# Mutating a nanobody against a PTS EIIB domain

The target is a PTS EIIB type-3 domain-containing protein from Anaerolineae.

Target sequence: MSMYKVLIVCQGGMSSSFVVNKIKAAFRDHNEEIEMHAYAAMELVDYIDEVETVLVAPNVTYMMDNIEATCKAHGMEPIVIPLDYYGQMDGEAIRKLIIDSKK

Starting nanobody, numbered sequentially rather than by an antibody scheme: QVQLQESGGGLVQAGGSLRLSCAASGSTDSLFLMGWYRQAPGKEREQVAGIVGYNNTWYADSVKGRFTISRDNDTVYLQMNSLKPEDTAVYYCAAVAYVPGVELGERDYWGQGTQVTVSS

A model of the two together, with the target as the first chain:
């Protein structure tokens, strides 16, 4: 089974939707399945039990203390998306972050 | 601070083409993402296509291969070919700008919409 269950912590809006779409497209291009949702940092605790991977958009790293505490309490480490990957909306590069996190 | 003005909508027969334009005005130097959404009667608004810079595009599966998004400075276009009745909707231009003085802050802008009607 190659289903990936991923949550991205972001500020919402159109940029969040676009990057999610680019990531999903990258997984589709590799014939891989992904379930991915975007949430605010304050929502993370409500959904973290449903995912294997937590990504953090660079524009919400000001919330990083909270995000790290929540992830650690659930046995996880959050992955910050590099600013250049996010700014370029590089779905393939972000896909590689996700798949490498399961190794 | 940014105004978006759509044009190019109208009535067209199935199989036909239309080209939508969206001109951005105002404080446009911080726009980094532009795109098109649509909303058909009784349906949720959906993303149709988007562009970051000039070459980084995305398309909804329902329009891939038929629609092309492109950008020339502060104007974004949607070339719609092989139109089908299910493409009938109000099409909205959308854009995202960085907020000056707010590190990595973003603001979304919407146009007023333009009607596209595809008759069989």
């Amino acid at each position: 089974m190659s289903m990936y269950k991923v949550l991205i912590v972001c500020q919402g809006g159109m940029s969040s939707s676009f990057v999610v779409n680019k990531i999903k497209a990258a997984f589709r291009d590799h014939n891989e399945e992904i379930e991915m949702h975007a949430y605010a940092a304050m929502e993370l605790v409500d959904y973290i039990d449903e995912v294997e991977t937590v990504l953090v958009a660079p524009n919400v790293t000001y919330m990083m203390d909270n995000i790290e505490a929540t992830c650690k309490a659930h046995g996880m480490e959050p992955i910050v998306i590099p600013l250049d990957y996010y700014g370029q909306m590089d779905g393939e590069a972000i896909r590689k972050l996700i798949i490498d996190s399961k190794k | 601070q940014v105004q978006l003005q759509e044009s190019g909508g109208g009535l067209v027969q199935a199989g036909g083409s239309l080209r939508l334009s969206c001109a951005a005005s105002g404080s446009t130097d911080s726009l980094f993402l532009m795109g098109w959404y649509r909303q058909a009667p009784g349906k949720e608004r959906e993303q149709v296509a988007g562009i970051v810079g000039y070459n980084n595009t995305w398309y909804a599966d329902s329009v891939k291969g038929r629609f092309t998004i492109s950008r020339d400075n502060d104007t974004v276009y949607l070339q719609m070919n092989s139109l089908k009745p299910e493409d009938t909707a109000v099409y909205y231009c959308a854009a995202v700008a960085y907020v000056p003085g707010v590190e990595l802050g973003e603001r979304d802008y919407w146009g007023q919409g333009t009607q596209v009607t595809v008759s069989s």

All structures and outcomes here are computed rather than measured, and real binding may differ.

1. Would the G50F/A95M/D108Q mutant be a stronger or weaker candidate than the starting nanobody, our first reference? Far weaker, the prediction says. In the reference, CDR3's D108 rests against target M14 and hydrogen-bonds to its backbone. A95, also in CDR3, grazes that methionine, while CDR2's G50 grazes target F18. The mutant has no reliable placement on the target, so its contacts cannot single out a cause.

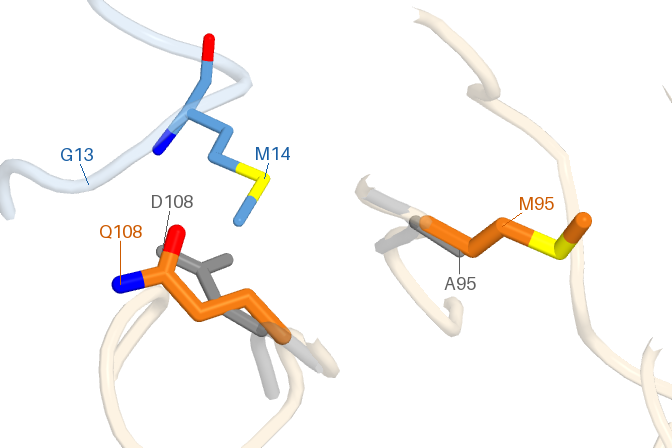
D108Q and A95M overlaid on the reference pose by target G13 and M14, with old side chains gray, new ones orange and target residues blue. Here and below, any dashes link polar atoms that lie close in one sampled model; only those that persist from model to model count as bonds in the text.

2. Which binds more tightly, L33F/D108H/Y109F or the reference? The reference, by a wide predicted margin. CDR1's L33 sits against target M14, S15 and F18, and CDR3's Y109 only brushes that methionine. Rings at binder positions 33 and 108 might crowd this patch, but the mutant's pose is too uncertain to tell.

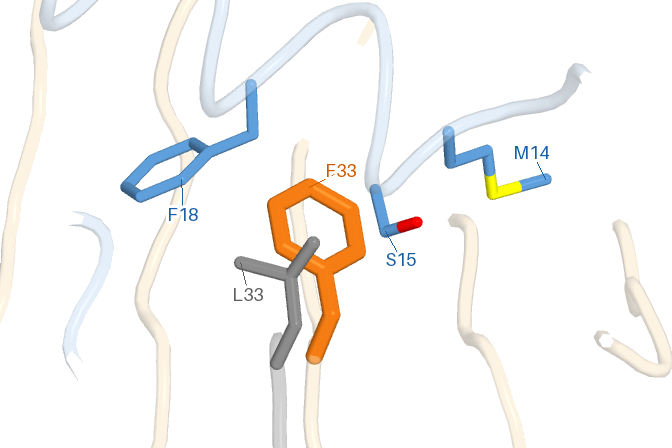
L33F beside target M14, S15 and F18.

3. Does V52L/N56Y/V96D gain or lose affinity? It is predicted to lose a great deal. In CDR2, V52 touches target F18 and M89, while N56 hydrogen-bonds to target K22 and the backbone of Q88 and M89. CDR3's V96 lies against target M14, a greasy neighbor that probably suits a charged aspartate poorly. No dependable complex emerges to check this.

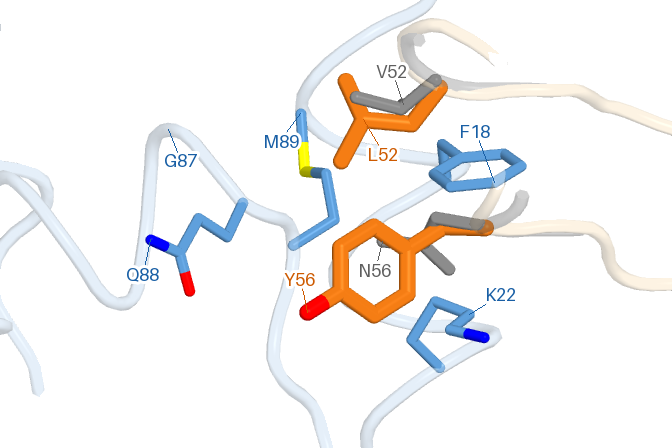
N56Y and V52L overlaid on the reference pose near target F18, K22, Q88 and M89.

4. How does V52A/D108A alter the interaction? The modelled interaction is greatly diminished. Alanine shortens the binder's reach toward target F18 and M89 at position 52, and cannot make a side-chain hydrogen bond at 108. With no convincing pose, either loss could be responsible.

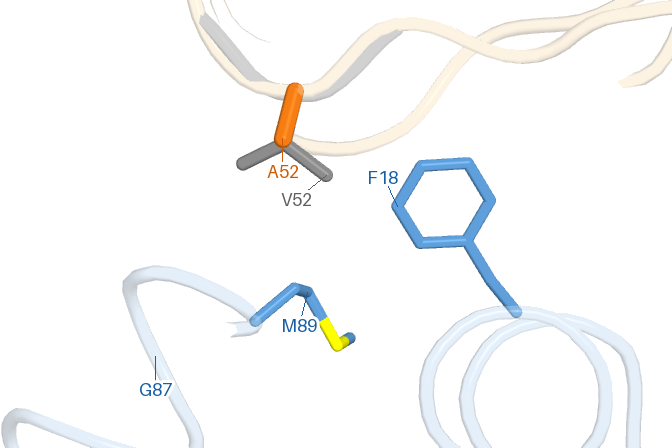
V52A overlaid on the reference pose near target F18, G87 and M89.

5. In what direction, if any, would L31I/Y54G/E103Y move binding? Upward, by prediction, and this mutant becomes the reference. Positions 31 in CDR1 and 54 in CDR2 make no lasting target contact before or after. In CDR3, a glutamate with no steady partner becomes a tyrosine that skims target P58 and L83. A ring plausibly suits these nonpolar residues, though such light contact does not establish which mutation helps.

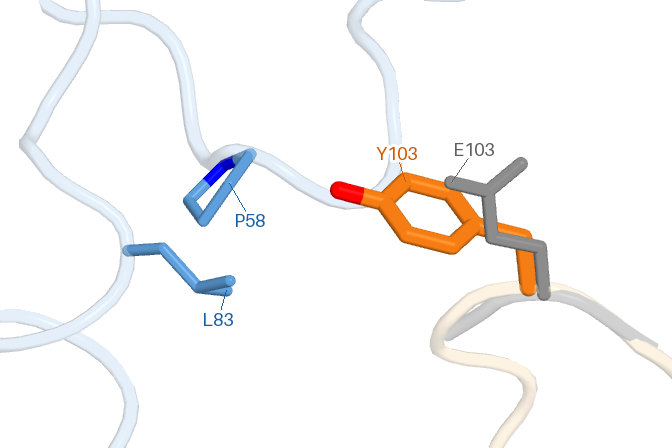
E103Y beside target P58 and L83.

6. Would N56H/D108A make a stronger or weaker candidate? A much weaker one is expected, with no trustworthy pose. The mutations replace binder side chains that hydrogen-bond to separate stretches of target backbone, at Q88 and M89 and at M14. Disturbing both anchors may be too costly.

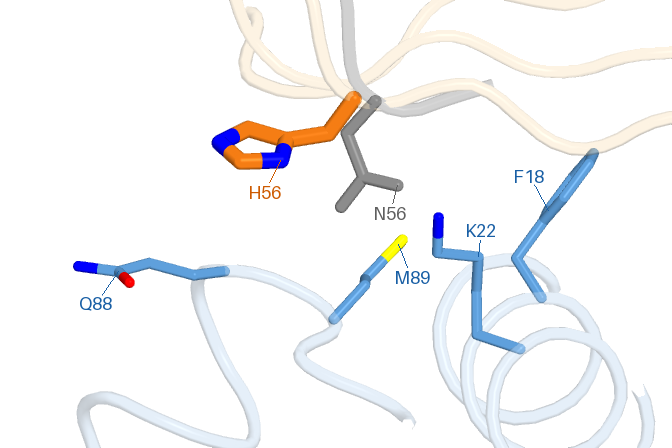
N56H beside target F18, K22, Q88 and M89.

7. Between N56V/A94M and the reference, which holds the target more tightly? The reference is predicted to, by far. Valine lacks the amide of binder N56, and hydrogen bonds give way to glancing contact with target K22 and Q88. CDR3's position 94 still meets target M14, but binder V96 no longer does, perhaps because the longer side chain gets in the way.

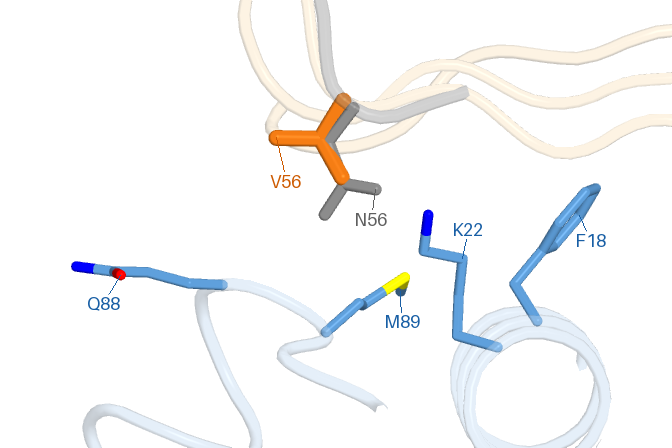
N56V with target F18, K22, Q88 and M89.

8. Is affinity gained or lost with V52L/L104H/E106A? Much of the computed affinity is lost. In CDR3, E106 gives up its hydrogen bond to target S15, leaving an alanine that just reaches target Q11. H104 keeps the leucine's contacts with target N59 and L83 but drops P58. Binder position 52 trades target F18 for Q88. The missing hydrogen bond is a plausible contributor.

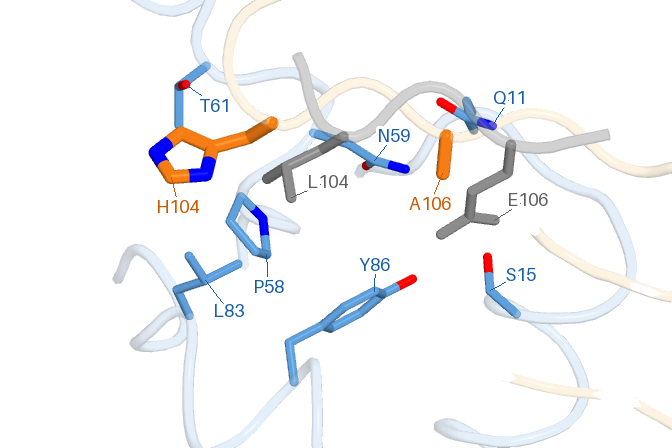
L104H and E106A near target Q11, S15, P58, N59 and L83.

9. What does N56W/T57I/D108P do to the interaction? It sharply weakens it in the prediction, leaving no credible pose. CDR2's T57 bonds to target K22 through its backbone, which isoleucine could in principle preserve. The likelier problems are a bulky tryptophan and a rigid proline replacing the binder's hydrogen-bonding N56 and D108.

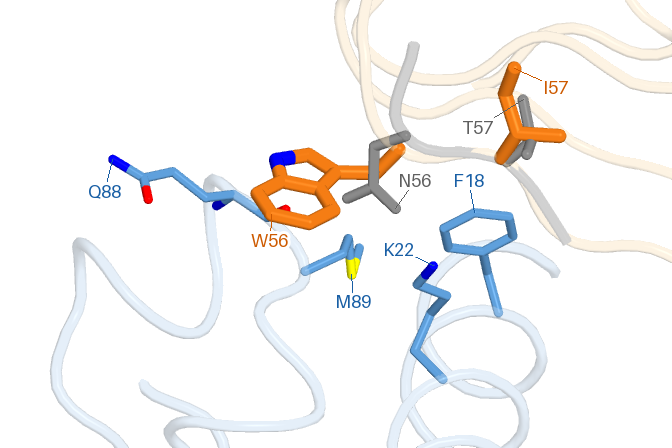
N56W and T57I overlaid on the reference pose near target K22, Q88 and M89.

10. Which way, if either, does V52A/A95I/Y109W shift binding? Downward, as modelled. A52 keeps target M89 but loses F18. I95 still only grazes target M14, and W109 has no steady contact. Binder D108 and framework W110 also stop packing against that methionine, suggesting a looser fit around it.

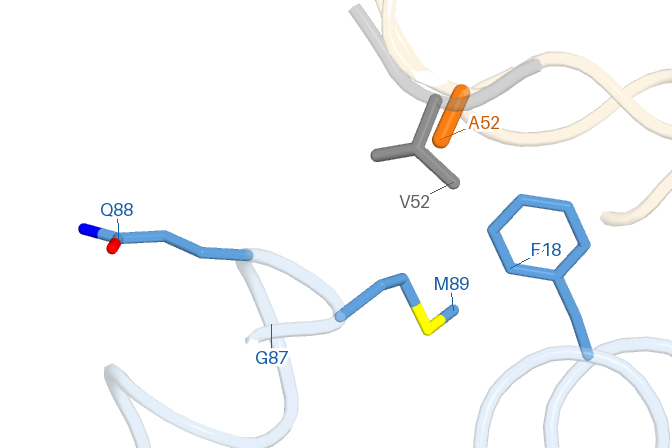
V52A beside target F18, G87, Q88 and M89.

11. Is V96Y/L104H/Y109S a stronger or weaker prospect? Far weaker, by prediction. Y96 leaves target M14 for S15 and a hydrogen bond to N59, H104 merely skims target Q11 and Y62, and S109 finds no stable partner. Binder F32 shifts from target S15 to G87 and M89, E106 loses its bond to target S15, and W110 loses target M14. The new contacts apparently cannot compensate.

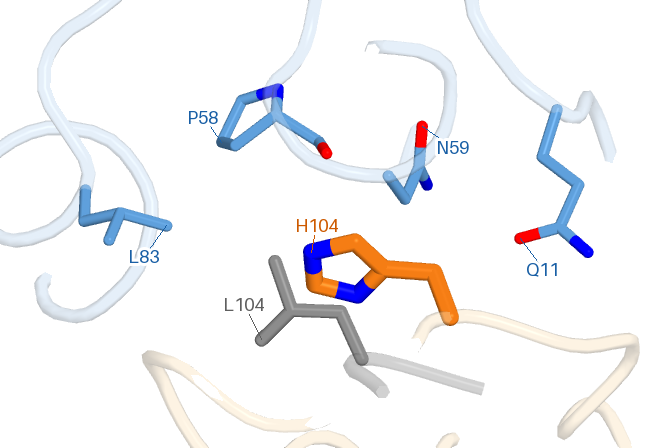
L104H beside target Q11, P58, N59 and L83.

12. Compare G50Y/E106I/Y109D with the reference: which binds more tightly? The reference, with a large computed lead. Isoleucine cannot reproduce E106's hydrogen bond to target S15, while the other mutations put bulk near target F18 and charge near target M14. Any of these could hurt, and the mutant's placement remains unresolved.

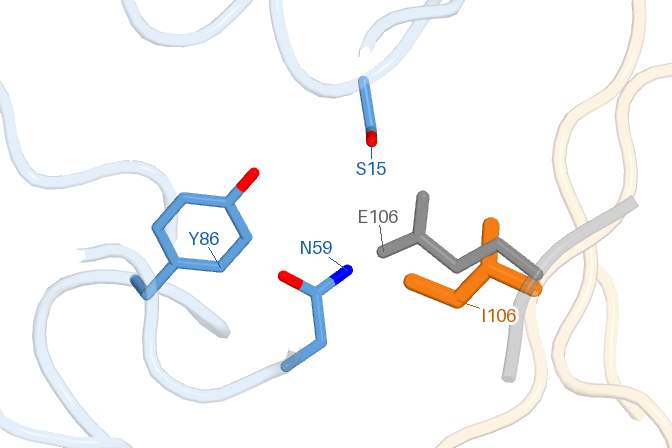
E106I overlaid on the reference pose near target S15, N59 and Y86.

13. Does L33I/I51Y/Y109F raise or lower affinity? Predicted affinity falls steeply. I33 keeps target S15 and F18 but exchanges M14 for M89. In CDR2, position 51 loses its faint touch on target F18, and V52 loses that ring as framework Q47 picks it up. F109 still brushes target M14. Leucine's shape may matter at binder position 33, though it is not tested alone.

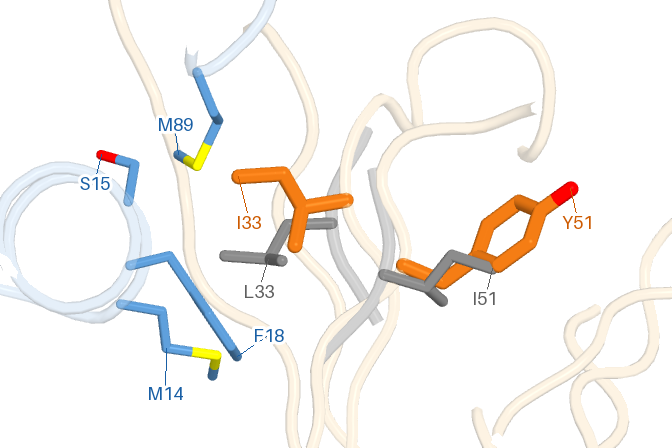
L33I and I51Y near target M14, S15, F18 and M89.

14. How does V96P/Y103N change the interaction? It is expected to weaken greatly. P96 still meets target M14, and N103 settles against target Y62 instead of skimming P58 and L83. Binder V52 loses target F18. These modest shifts hardly explain the drop, though proline might distort CDR3.

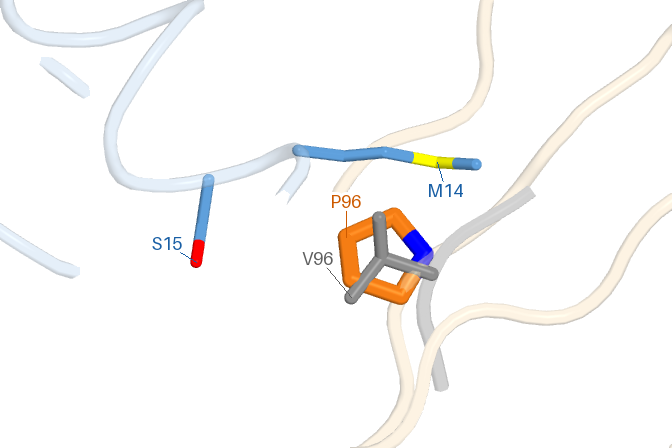
V96P beside target M14 and S15.

15. Where does V52A/Y98W take binding? Upward in the prediction, and both mutations join the reference. CDR3's Y98 has no steady contact, whereas the larger tryptophan lies against target L83 and Y86. A52 swaps target F18 for Q88 and keeps M89. Binder F32, L33 and framework Y37 gain target G87, M89 and F18 respectively, while N56 loses its bond to target K22 and L104 loses target P58 and N59. The tryptophan's hydrophobic packing is a tempting explanation, but no mutant isolates it.

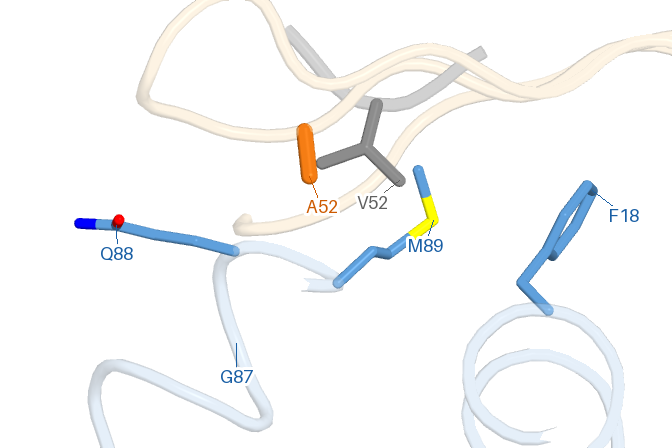
V52A with target F18, G87, Q88 and M89.

16. Would V96A/P100Y/G105R, all in CDR3, be a stronger or weaker candidate? Stronger, as computed, so it becomes the reference. A96 still touches target M14, and position 100 still has no steady partner. Where glycine only brushes target N59, R105 lies against target Y62, a pairing that may suit arginine's flat, charged tip. Binder L33 gains packing with target M14 and S15, and W98 with target N59, while E106 and W110 give some up.

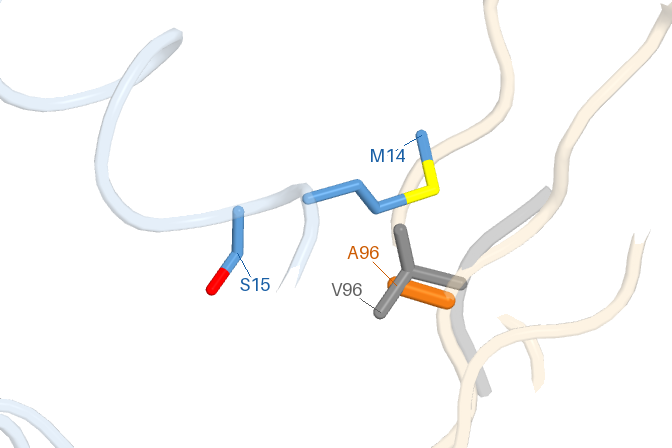
V96A beside target M14 and S15.

17. Which is the tighter binder, G50V/N56Y/Y103M or the reference? The prediction strongly favors the reference. V50 presses on target F18 and M89, which glycine only skims, but binder L33 loses target M14 and F18, hinting at crowding. Y56 touches target Q88 without the asparagine's hydrogen bond. Y103 by now rests on target T61 and Y62, and methionine keeps only the latter.

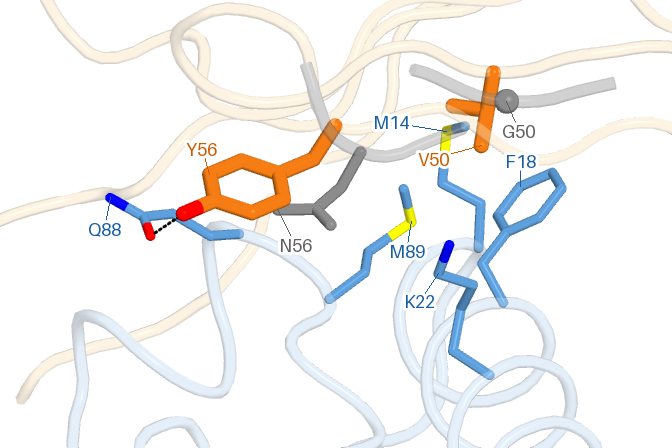
N56Y and G50V near target F18, K22, Q88 and M89.

18. Does L33A/Y103T gain or lose affinity? It loses predicted affinity. The shorter A33 keeps target M14 and F18 but misses S15 and M89, and T103 keeps target Y62 but not T61. Binder Y37 and N56 gain hydrogen bonds to target S17 and K22 respectively, which apparently do not repay the lost packing.

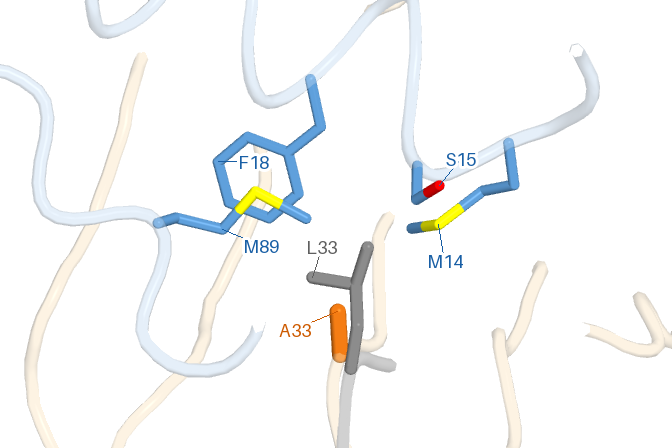
L33A beside target M14, S15, F18 and M89.

The best design is mutant 16, which carries L31I, V52A, Y54G, V96A, Y98W, P100Y, E103Y and G105R. It is predicted to bind far better than the starting nanobody, with a confidently modelled interface.

Final sequence: QVQLQESGGGLVQAGGSLRLSCAASGSTDSIFLMGWYRQAPGKEREQVAGIAGGNNTWYADSVKGRFTISRDNDTVYLQMNSLKPEDTAVYYCAAAAWVYGVYLRERDYWGQGTQVTVSS

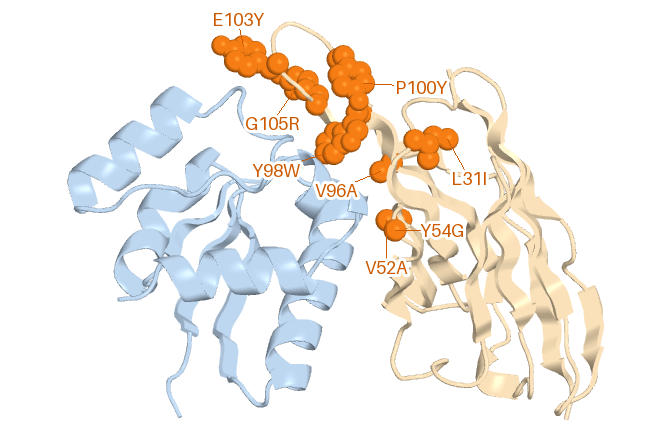
The whole final complex, with the target pale blue, the binder pale orange and side chains that differ from the start as orange spheres.

The predictions favor a binder that surrounds target M14 and F18 with nonpolar side chains. Binder L33 and Y37 touch both, the small A94 and A96 sit against the methionine, and W58 covers target F18, N21 and K22. Polar side chains anchor this patch: binder D108 bonds to the backbone of target M14, E106 to target S15 and N59, N56 to the backbone of target Q88, and Q47 to target N21. Further along, the favored design uses large CDR3 side chains, with W98 against target L83 and Y86, L104 against target P58 and L83, and Y103 and R105 against target Y62.

The predictions disfavor replacing binder L33, N56, L104, E106, D108 or Y109, enlarging G50, or putting aspartate, tyrosine or proline at position 96. Every mutant combines several mutations, so these are patterns rather than isolated effects. Together they favor keeping the hydrogen-bonding anchors and the fit around target M14 while adding packing through CDR3.